# Substitutions in a minibinder against a Peptococcus IrrE N-terminal-like domain-containing protein

Target sequence: MYDAAAQQAISLARKLKNKYGDAESICIAKDIHILFTALSRGVTGLHVHTHRMHTIAIQKSLDPYLTRFILGHELGHYFMDKARNKLYIDPYISKNNYIERRADIFSAALILPEKIPEGFADYTSAQLARYYGVPTWTVDLIYKSYFF

Starting minibinder sequence: SEEERKRKIEKYRKQLELIKKDFEKGELSPEITTIFLISIAKKAIEILKDEKKKKELQKIVEELFEMKDNGVNEGDKETIIEKFREVMEILKR

Co-folded model of the target and the binder:
């Protein structure tokens, strides 16, 4: 039940958020360039890395909540995975790939507050997920002790 | 400092040369290559003091964004290589 890699992703995201701020602030601190541009059909984001240069490209004109989640996902790959030039197609599709699930957990942990605010005490995990713009399963996992 | 700025410009020129070689070898797709080119050019614009050079680079960046809006593919190889040369020449001067 307890996933050590998931817990490591949550802890790292919270540490970085406390030190640097949101995903955009982390990118500034780490000299990661963020670029909004047209990408191939079906591609929402990617992290490109070569010759000590990092760029996170995000499909232009996406919903701001989706954009925020994609940025955190690619940033998760930067911190936790080998540099990869991989296409990120749809963050809301359930994934069996352990590496991609960990990047989603990292992104959600950056976005979600460490403790559920008092005003959300009666919210279901689905309602919280909608409010914050993250997948419901990440809310269930990150706030496991609260919901379960 | 002026020395730190010159060092960054030279770093960008070296990165451009390496990426151009990778692209010429077929190791990078036209789409990814264009992303790197835009990224480096925008970083250079942020530190350049010469307003004429900045305007020249900004124009190239706008052209590259337009290319991406139309879809970048293998048919654009020669155009991409020429854009590398243009950017590298501006930074050399």
């Amino acid at each position: 039940m307890y996933d050590a890699a998931a817990q490591q992703a949550i802890s790292l995201a919270r540490k970085l958020k406390n030190k640097y701020g949101d995903a955009e602030s982390i990118c500034i601190a780490k000299d990661i360039h963020i670029l909004f541009t047209a990408l191939s059909r079906g591609v929402t984001g990617l992290h490109v890395h070569t010759h000590r240069m990092h760029t996170i490209a995000i499909q232009k004109s996406l919903d701001p909540y989706l954009t925020r989640f994609i940025l955190g996902h690619e940033l998760g790959h930067y911190f936790m995975d080998k540099a990869r030039n991989k296409l990120y197609i749809d963050p809301y599709i359930s994934k069996n790939n352990y590496i991609e699930r960990r990047a989603d957990i990292f992104s959600a942990a950056l976005i979600l507050p460490e403790k559920i605010p008092e005003g959300f005490a009666d919210y279901t995990s689905a309602q919280l997920a909608r409010y914050y713009g993250v997948p419901t399963w990440t809310v269930d996992l990150i706030y496991k002790s609260y919901f379960f | 400092s002026e020395e730190e700025r010159k060092r960054k410009i030279e770093k960008y020129r070296k990165q451009l040369e390496l990426i151009k070689k990778d692209f010429e070898k077929g190791e990078l797709s036209p789409e990814i290559t264009t992303i790197f080119l835009i990224s480096i050019a925008k970083k250079a614009i942020e530190i350049l003091k010469d307003e004429k050079k900045k305007k020249e680079l900004q124009k190239i960046v706008e052209e590259l964004f337009e290319m991406k809006d139309n879809g970048v593919n293998e048919g654009d190889k020669e155009t991409i290589i020429e854009k590398f040369r243009e950017v590298m020449e501006i930074l050399k001067r």

Every structure and binding outcome described here was computed, and none was measured experimentally.

## E31K/I38V

The first variant altered helix 2 of the starting design, where E31 hydrogen-bonded to the side chain and backbone of target S40 and I38 rested against target L35. The pair was predicted to be severely damaging, and the starting design remained the parent, the leading design against which each variant was compared. No reliable binding arrangement emerged, leaving the effects of the charge reversal and the shortened hydrophobic side chain unresolved.

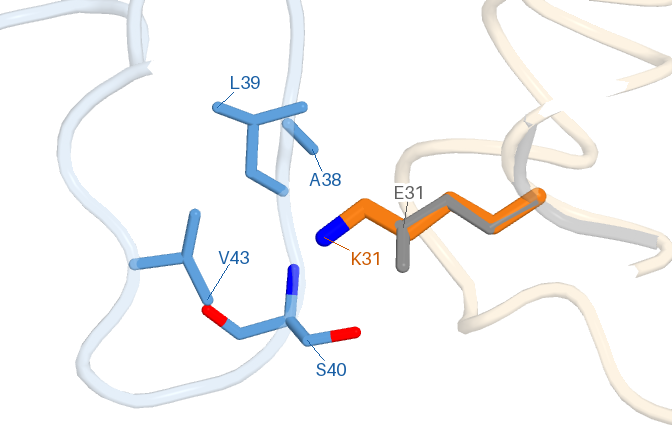
E31K is shown near target A38, L39, S40 and V43, with the variant laid onto the parent's pose, the old side chain in gray, the new one in orange and target residues in blue. Only one of the repeated predictions is pictured each time, with dashes for its possible hydrogen bonds; only those that persist from model to model count as bonds in the text.

## F36Y

Binder F36, in helix 2, lay against target V48, H49, T50 and M53. Predicted affinity fell sharply with tyrosine in its place, and the parent was kept. The variant could not be placed dependably on the target. Since tyrosine adds only a hydroxyl, the site may lack room for it or a partner to compensate for its burial.

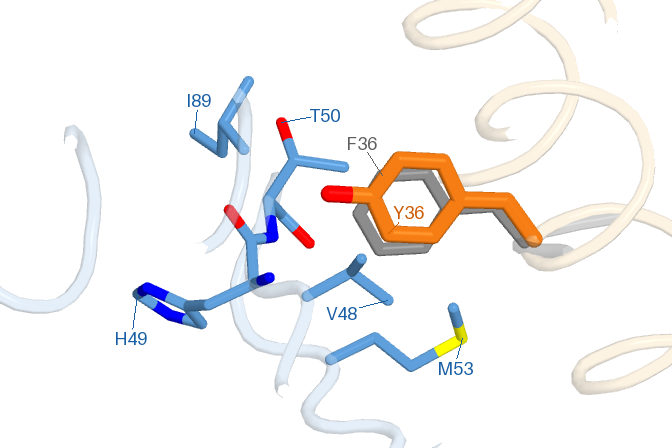
F36Y is shown with target V48, H49, T50, M53 and I89.

## E31D

This substitution shortened the binder glutamate that hydrogen-bonded to target S40 while preserving its charge. The modelled interface improved, and the variant became the parent. D31 only grazed S40, so the original hydrogen bonds were evidently dispensable. The contacts did not explain the gain.

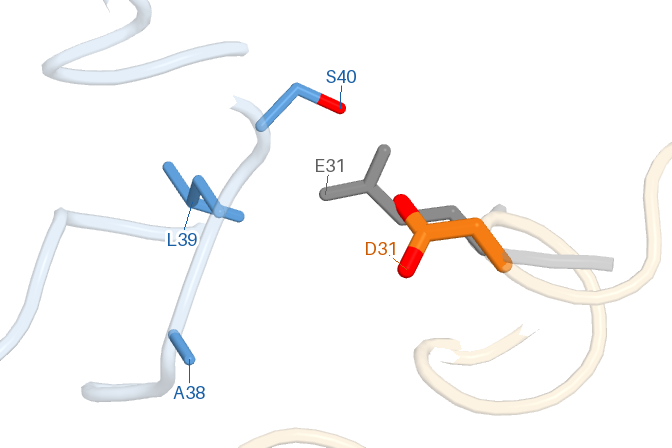
E31D is shown beside target A38, L39 and S40.

## S39T

Binder S39, in helix 2, hydrogen-bonded to target H33 and T55 and sat closely against the latter. Threonine was expected to reduce affinity and was not adopted at this step.

T39 kept the bond to T55 and touched target H33 and M53, but no longer hydrogen-bonded to H33. Binder K42 shifted from target H33 to L35, binder I35 lost target A57, and the salt bridge between binder K43 and target D31 disappeared. In this background, the extra methyl group may have unsettled its neighbours.

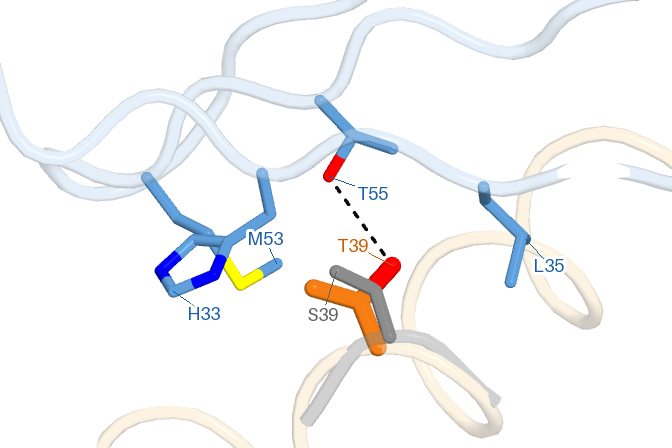
S39T is shown among target H33, L35, M53 and T55.

## F65R

In helix 3, binder F65 covered target L35 and T37. Arginine brought a predicted loss, leaving the parent unchanged. R65 made only glancing contact with target L35 and F36, suggesting that a flexible, charged side chain was a poor replacement for a ring on this largely nonpolar patch.

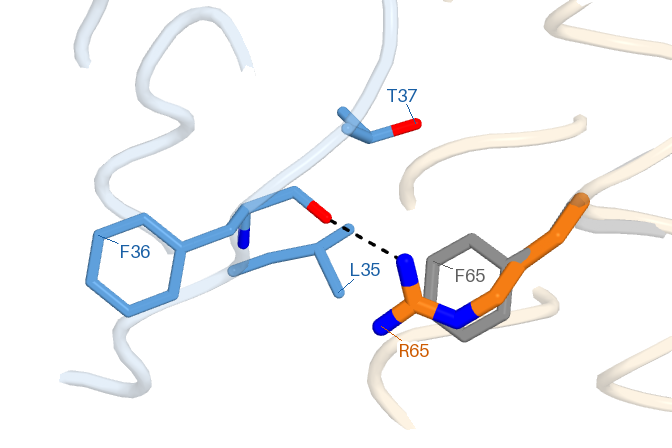
F65R is shown with target L35, F36 and T37.

## L16A/S39T

Here S39T, at the serine bonded to target H33 and T55, was combined with a substitution of binder L16, a helix 1 residue without persistent target contact. The combination was predicted to be advantageous, and both substitutions were carried forward.

T39 again touched target H33 and M53 and hydrogen-bonded to T55, while A16 stayed clear of the target. Binder I35 exchanged target A57 for T55. Binder K43 lost contact with target H33, but this time its salt bridge survived. Because S39T alone had been unfavorable in the same parent, L16A made the difference, perhaps by changing how the binder's helices settled together. Its effect without T39 was not examined.

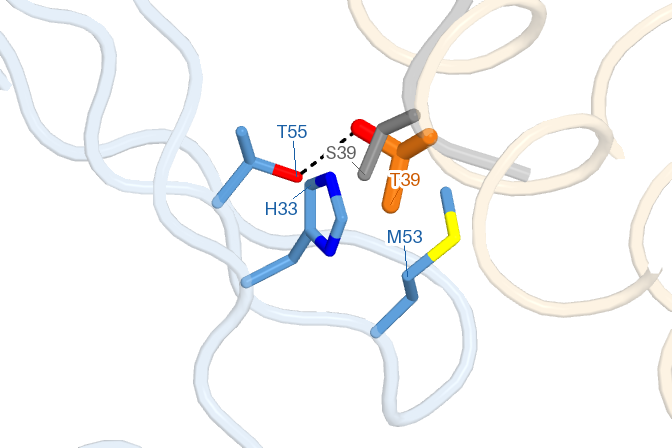
S39T is shown with target H33, M53 and T55.

## L28I/K42R

Binder L28, in a loop, contacted target Y88, and K42, in helix 2, leaned on target H33. The two conservative substitutions were predicted to be tolerated, with no clear advantage, and were not retained. I28 lost steady contact with the target, whereas R42 reached both H33 and L35, and binder I35 also gained target L35. These changes may have offset one another or simply mattered little.

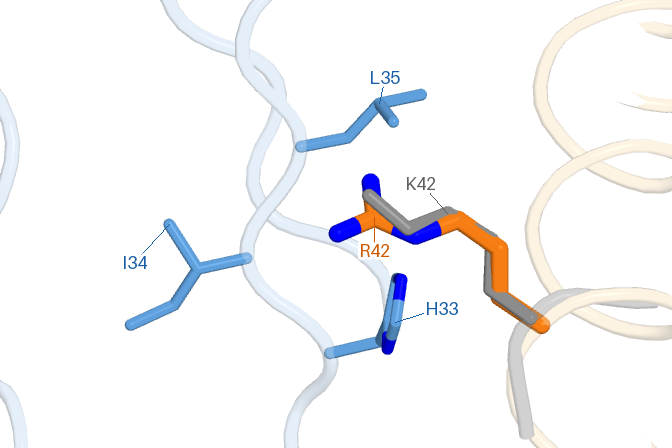
K42R is shown beside target H33, I34 and L35.

## F36T/K68W

This variant replaced binder F36, seated against target V48, H49, T50 and M53, together with K68 of helix 3, which lay along target T37 and hydrogen-bonded to the backbone of target A38. The predicted loss was large, and the parent stood. No credible complex was obtained. Threonine could not be expected to fill the ring's space, and tryptophan lacks lysine's flexible reach, so either could have been responsible.

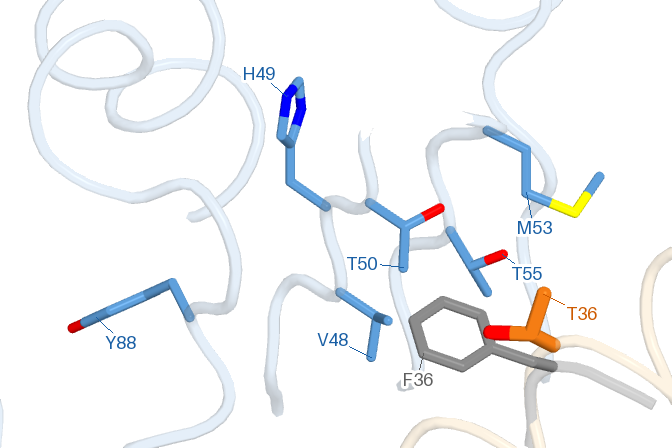
F36T is shown with target V48, H49, T50, M53, T55 and Y88.

## Q15E

Binder Q15, in helix 1, hydrogen-bonded to the backbone of target H51. With glutamate there, the modelled interface deteriorated markedly, and the variant was set aside.

E15 still touched H51, but its hydrogen bond was gone, as was that between binder D22 and H51. New contacts from binder K42 to target L35 and from binder K43 to target H33 did not compensate. Glutamine's amide can donate a hydrogen bond to a backbone carbonyl, whereas a charged carboxylate cannot, which plausibly accounted for the result.

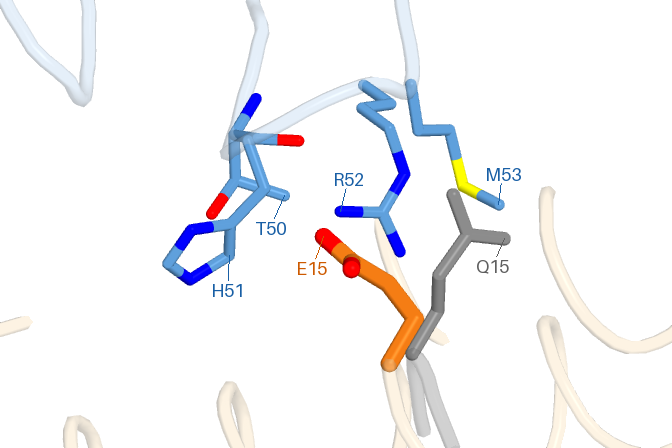
Q15E is shown near target T50, H51, R52 and M53.

## I19Y/E46R

Binder I19, in helix 1, abutted target T50, while E46, in helix 2, only brushed target H33. Together these substitutions were expected to reduce affinity greatly, and neither was kept. The prediction offered no trustworthy placement of the binder. Crowding of T50 by tyrosine was one possible cause, but the charge reversal at position 46 could not be excluded.

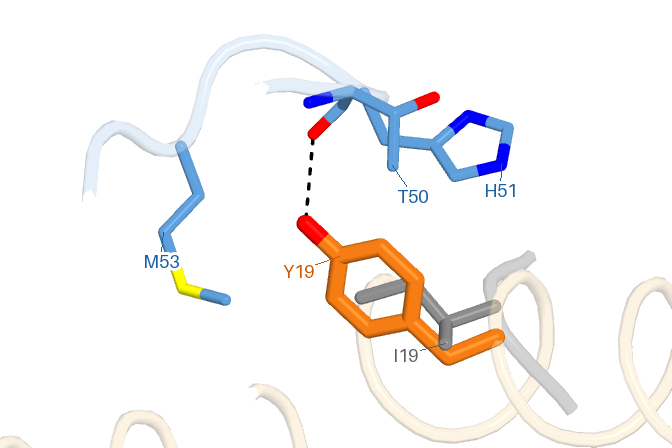
I19Y is shown with target T50, H51 and M53.

## L18H/I38F

Aromatic rings replaced two aliphatic binder residues, L18 of helix 1, against target H51, and I38 of helix 2, against target L35. Predicted affinity fell steeply, so the parent was unchanged. Both new residues kept their partners, and binder I35 gained target L35, but binder I32 lost target V48. A bulkier F38 may have displaced helix 2, or the more polar H18 may have suited H51 poorly. The modest contact changes did not explain so large a loss.

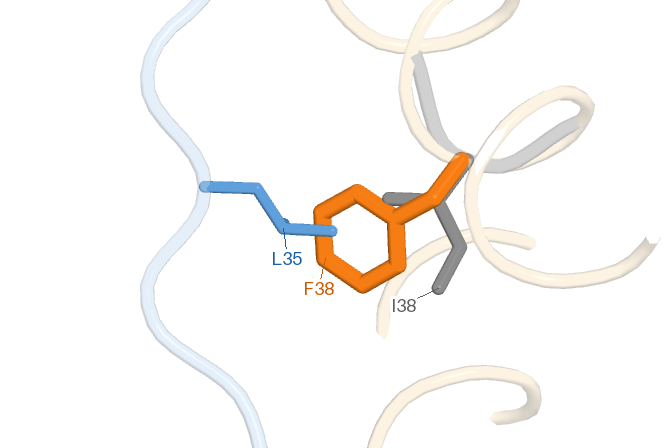
I38F is shown beside target L35.

## E27D

Binder E27, a loop residue, made marginal contact with target Y88. Aspartate was predicted to be tolerated but offered no evident benefit, and the parent was retained. D27 had no lasting target contact, suggesting that this peripheral interaction contributed little.

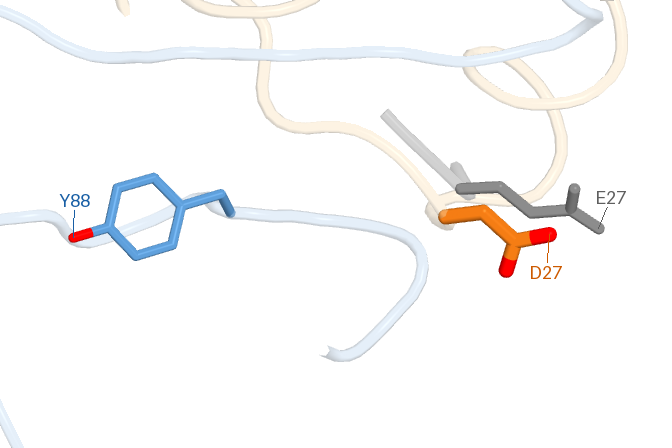
E27D is shown with target Y88.

## I38M/K42E

These substitutions lay one turn apart on binder helix 2, where I38 met target L35 and K42 met target H33. Predicted affinity rose, and the variant became the new parent.

M38 preserved the contact with L35, while E42 both lay against H33 and hydrogen-bonded to it. Binder I35 gained target L35, and binder K43 regained target H33. A carboxylate can accept a hydrogen bond from histidine, and flexible methionine may have fitted around leucine more easily than branched isoleucine. Both explanations were plausible, but neither substitution was examined alone.

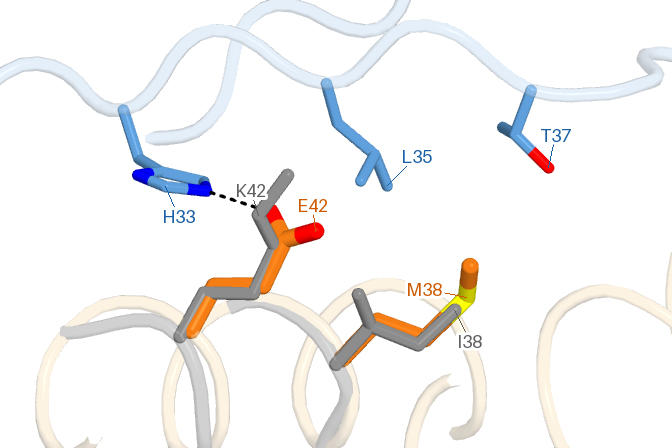
K42E and I38M are shown with target H33, L35 and T37.

## F23L/S29T

Neither binder F23, in helix 1, nor S29, in a loop, touched the target consistently. Their replacement left predicted affinity essentially unchanged and was not carried forward. L23 and T29 likewise formed no regular target contacts, in keeping with a minor role for these positions at the interface.

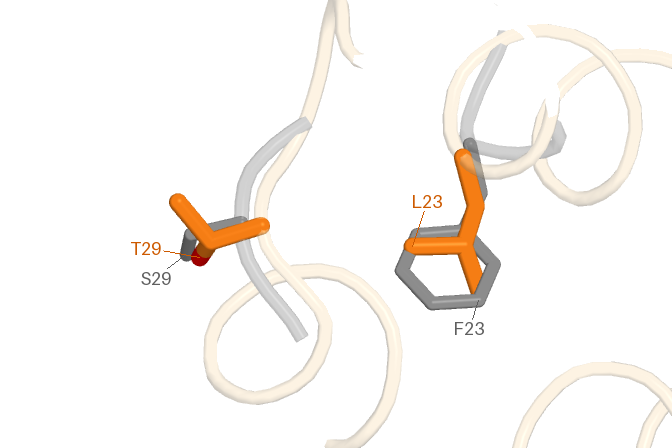
F23L and S29T are shown with no target residue close enough to be drawn.

## I35V/F36K

This variant changed adjacent residues of binder helix 2: I35, against target L35 and T55, and F36, against target V48, H49, T50 and M53. It was predicted to be highly damaging, and the parent was kept.

The binder was modelled in a different position, with V35 against target Y65 and R130, and K36 touching target Y131 and hydrogen-bonding to its backbone. Shrinking one hydrophobic residue and charging its neighbour probably removed the surface that matched the original site, although their separate contributions were unknown.

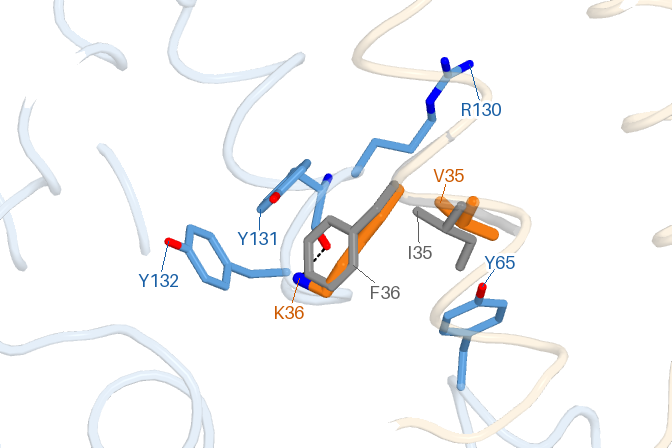
F36K and I35V are shown with target Y65, R130, Y131 and Y132, with the parent binder laid onto the new pose.

## The resulting design

The best design overall carried L16A/E31D/I38M/S39T/K42E. Its interface was modelled with confidence, and its predicted gain over the starting design was large.

Final minibinder sequence: SEEERKRKIEKYRKQAELIKKDFEKGELSPDITTIFLMTIAEKAIEILKDEKKKKELQKIVEELFEMKDNGVNEGDKETIIEKFREVMEILKR

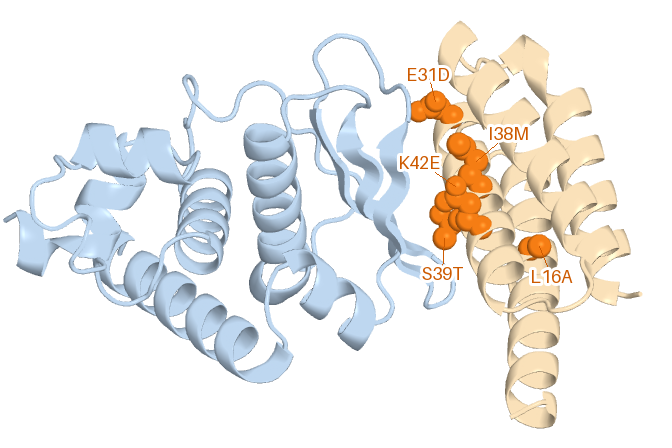
The whole final complex is shown with the target in pale blue, the binder in pale orange and the side chains that differ from the start as orange spheres.

## What the predictions favor against this target

The predictions favor a hydrophobic face on binder helix 2 laid across the target's strands. At its centre, F36 met target V48, H49, T50 and M53, and every variant replacing it fared much worse, even the one that only added a hydroxyl. Binder I35, M38 and F65 covered target L35, while I40 met target M53. Nonpolar side chains appear to suit these positions, but size probably matters, since valine and phenylalanine at 38 occurred only in strongly unfavorable pairs.

Around this core, the predictions favor matched polar partners. The target's H51 loop appears to need a hydrogen-bond donor at binder position 15, supported by D22 and by aliphatic L18 and I19 against H51 and T50. Target H33 was well served by binder E42, introduced with M38, and target T55 by binder T39, which was favorable only alongside A16. At the edges, binder K43 and D69 formed salt bridges with target D31 and K60, and binder K68 reached the backbone of target A38, although none of these was tested in isolation. Aspartate was preferred to glutamate at binder position 31, while conservative changes at 23 and 27 to 29 made little difference.

The changes to avoid, according to these predictions, are replacing binder F36, putting a charged residue in place of F65 and exchanging the amide of Q15 for an acid.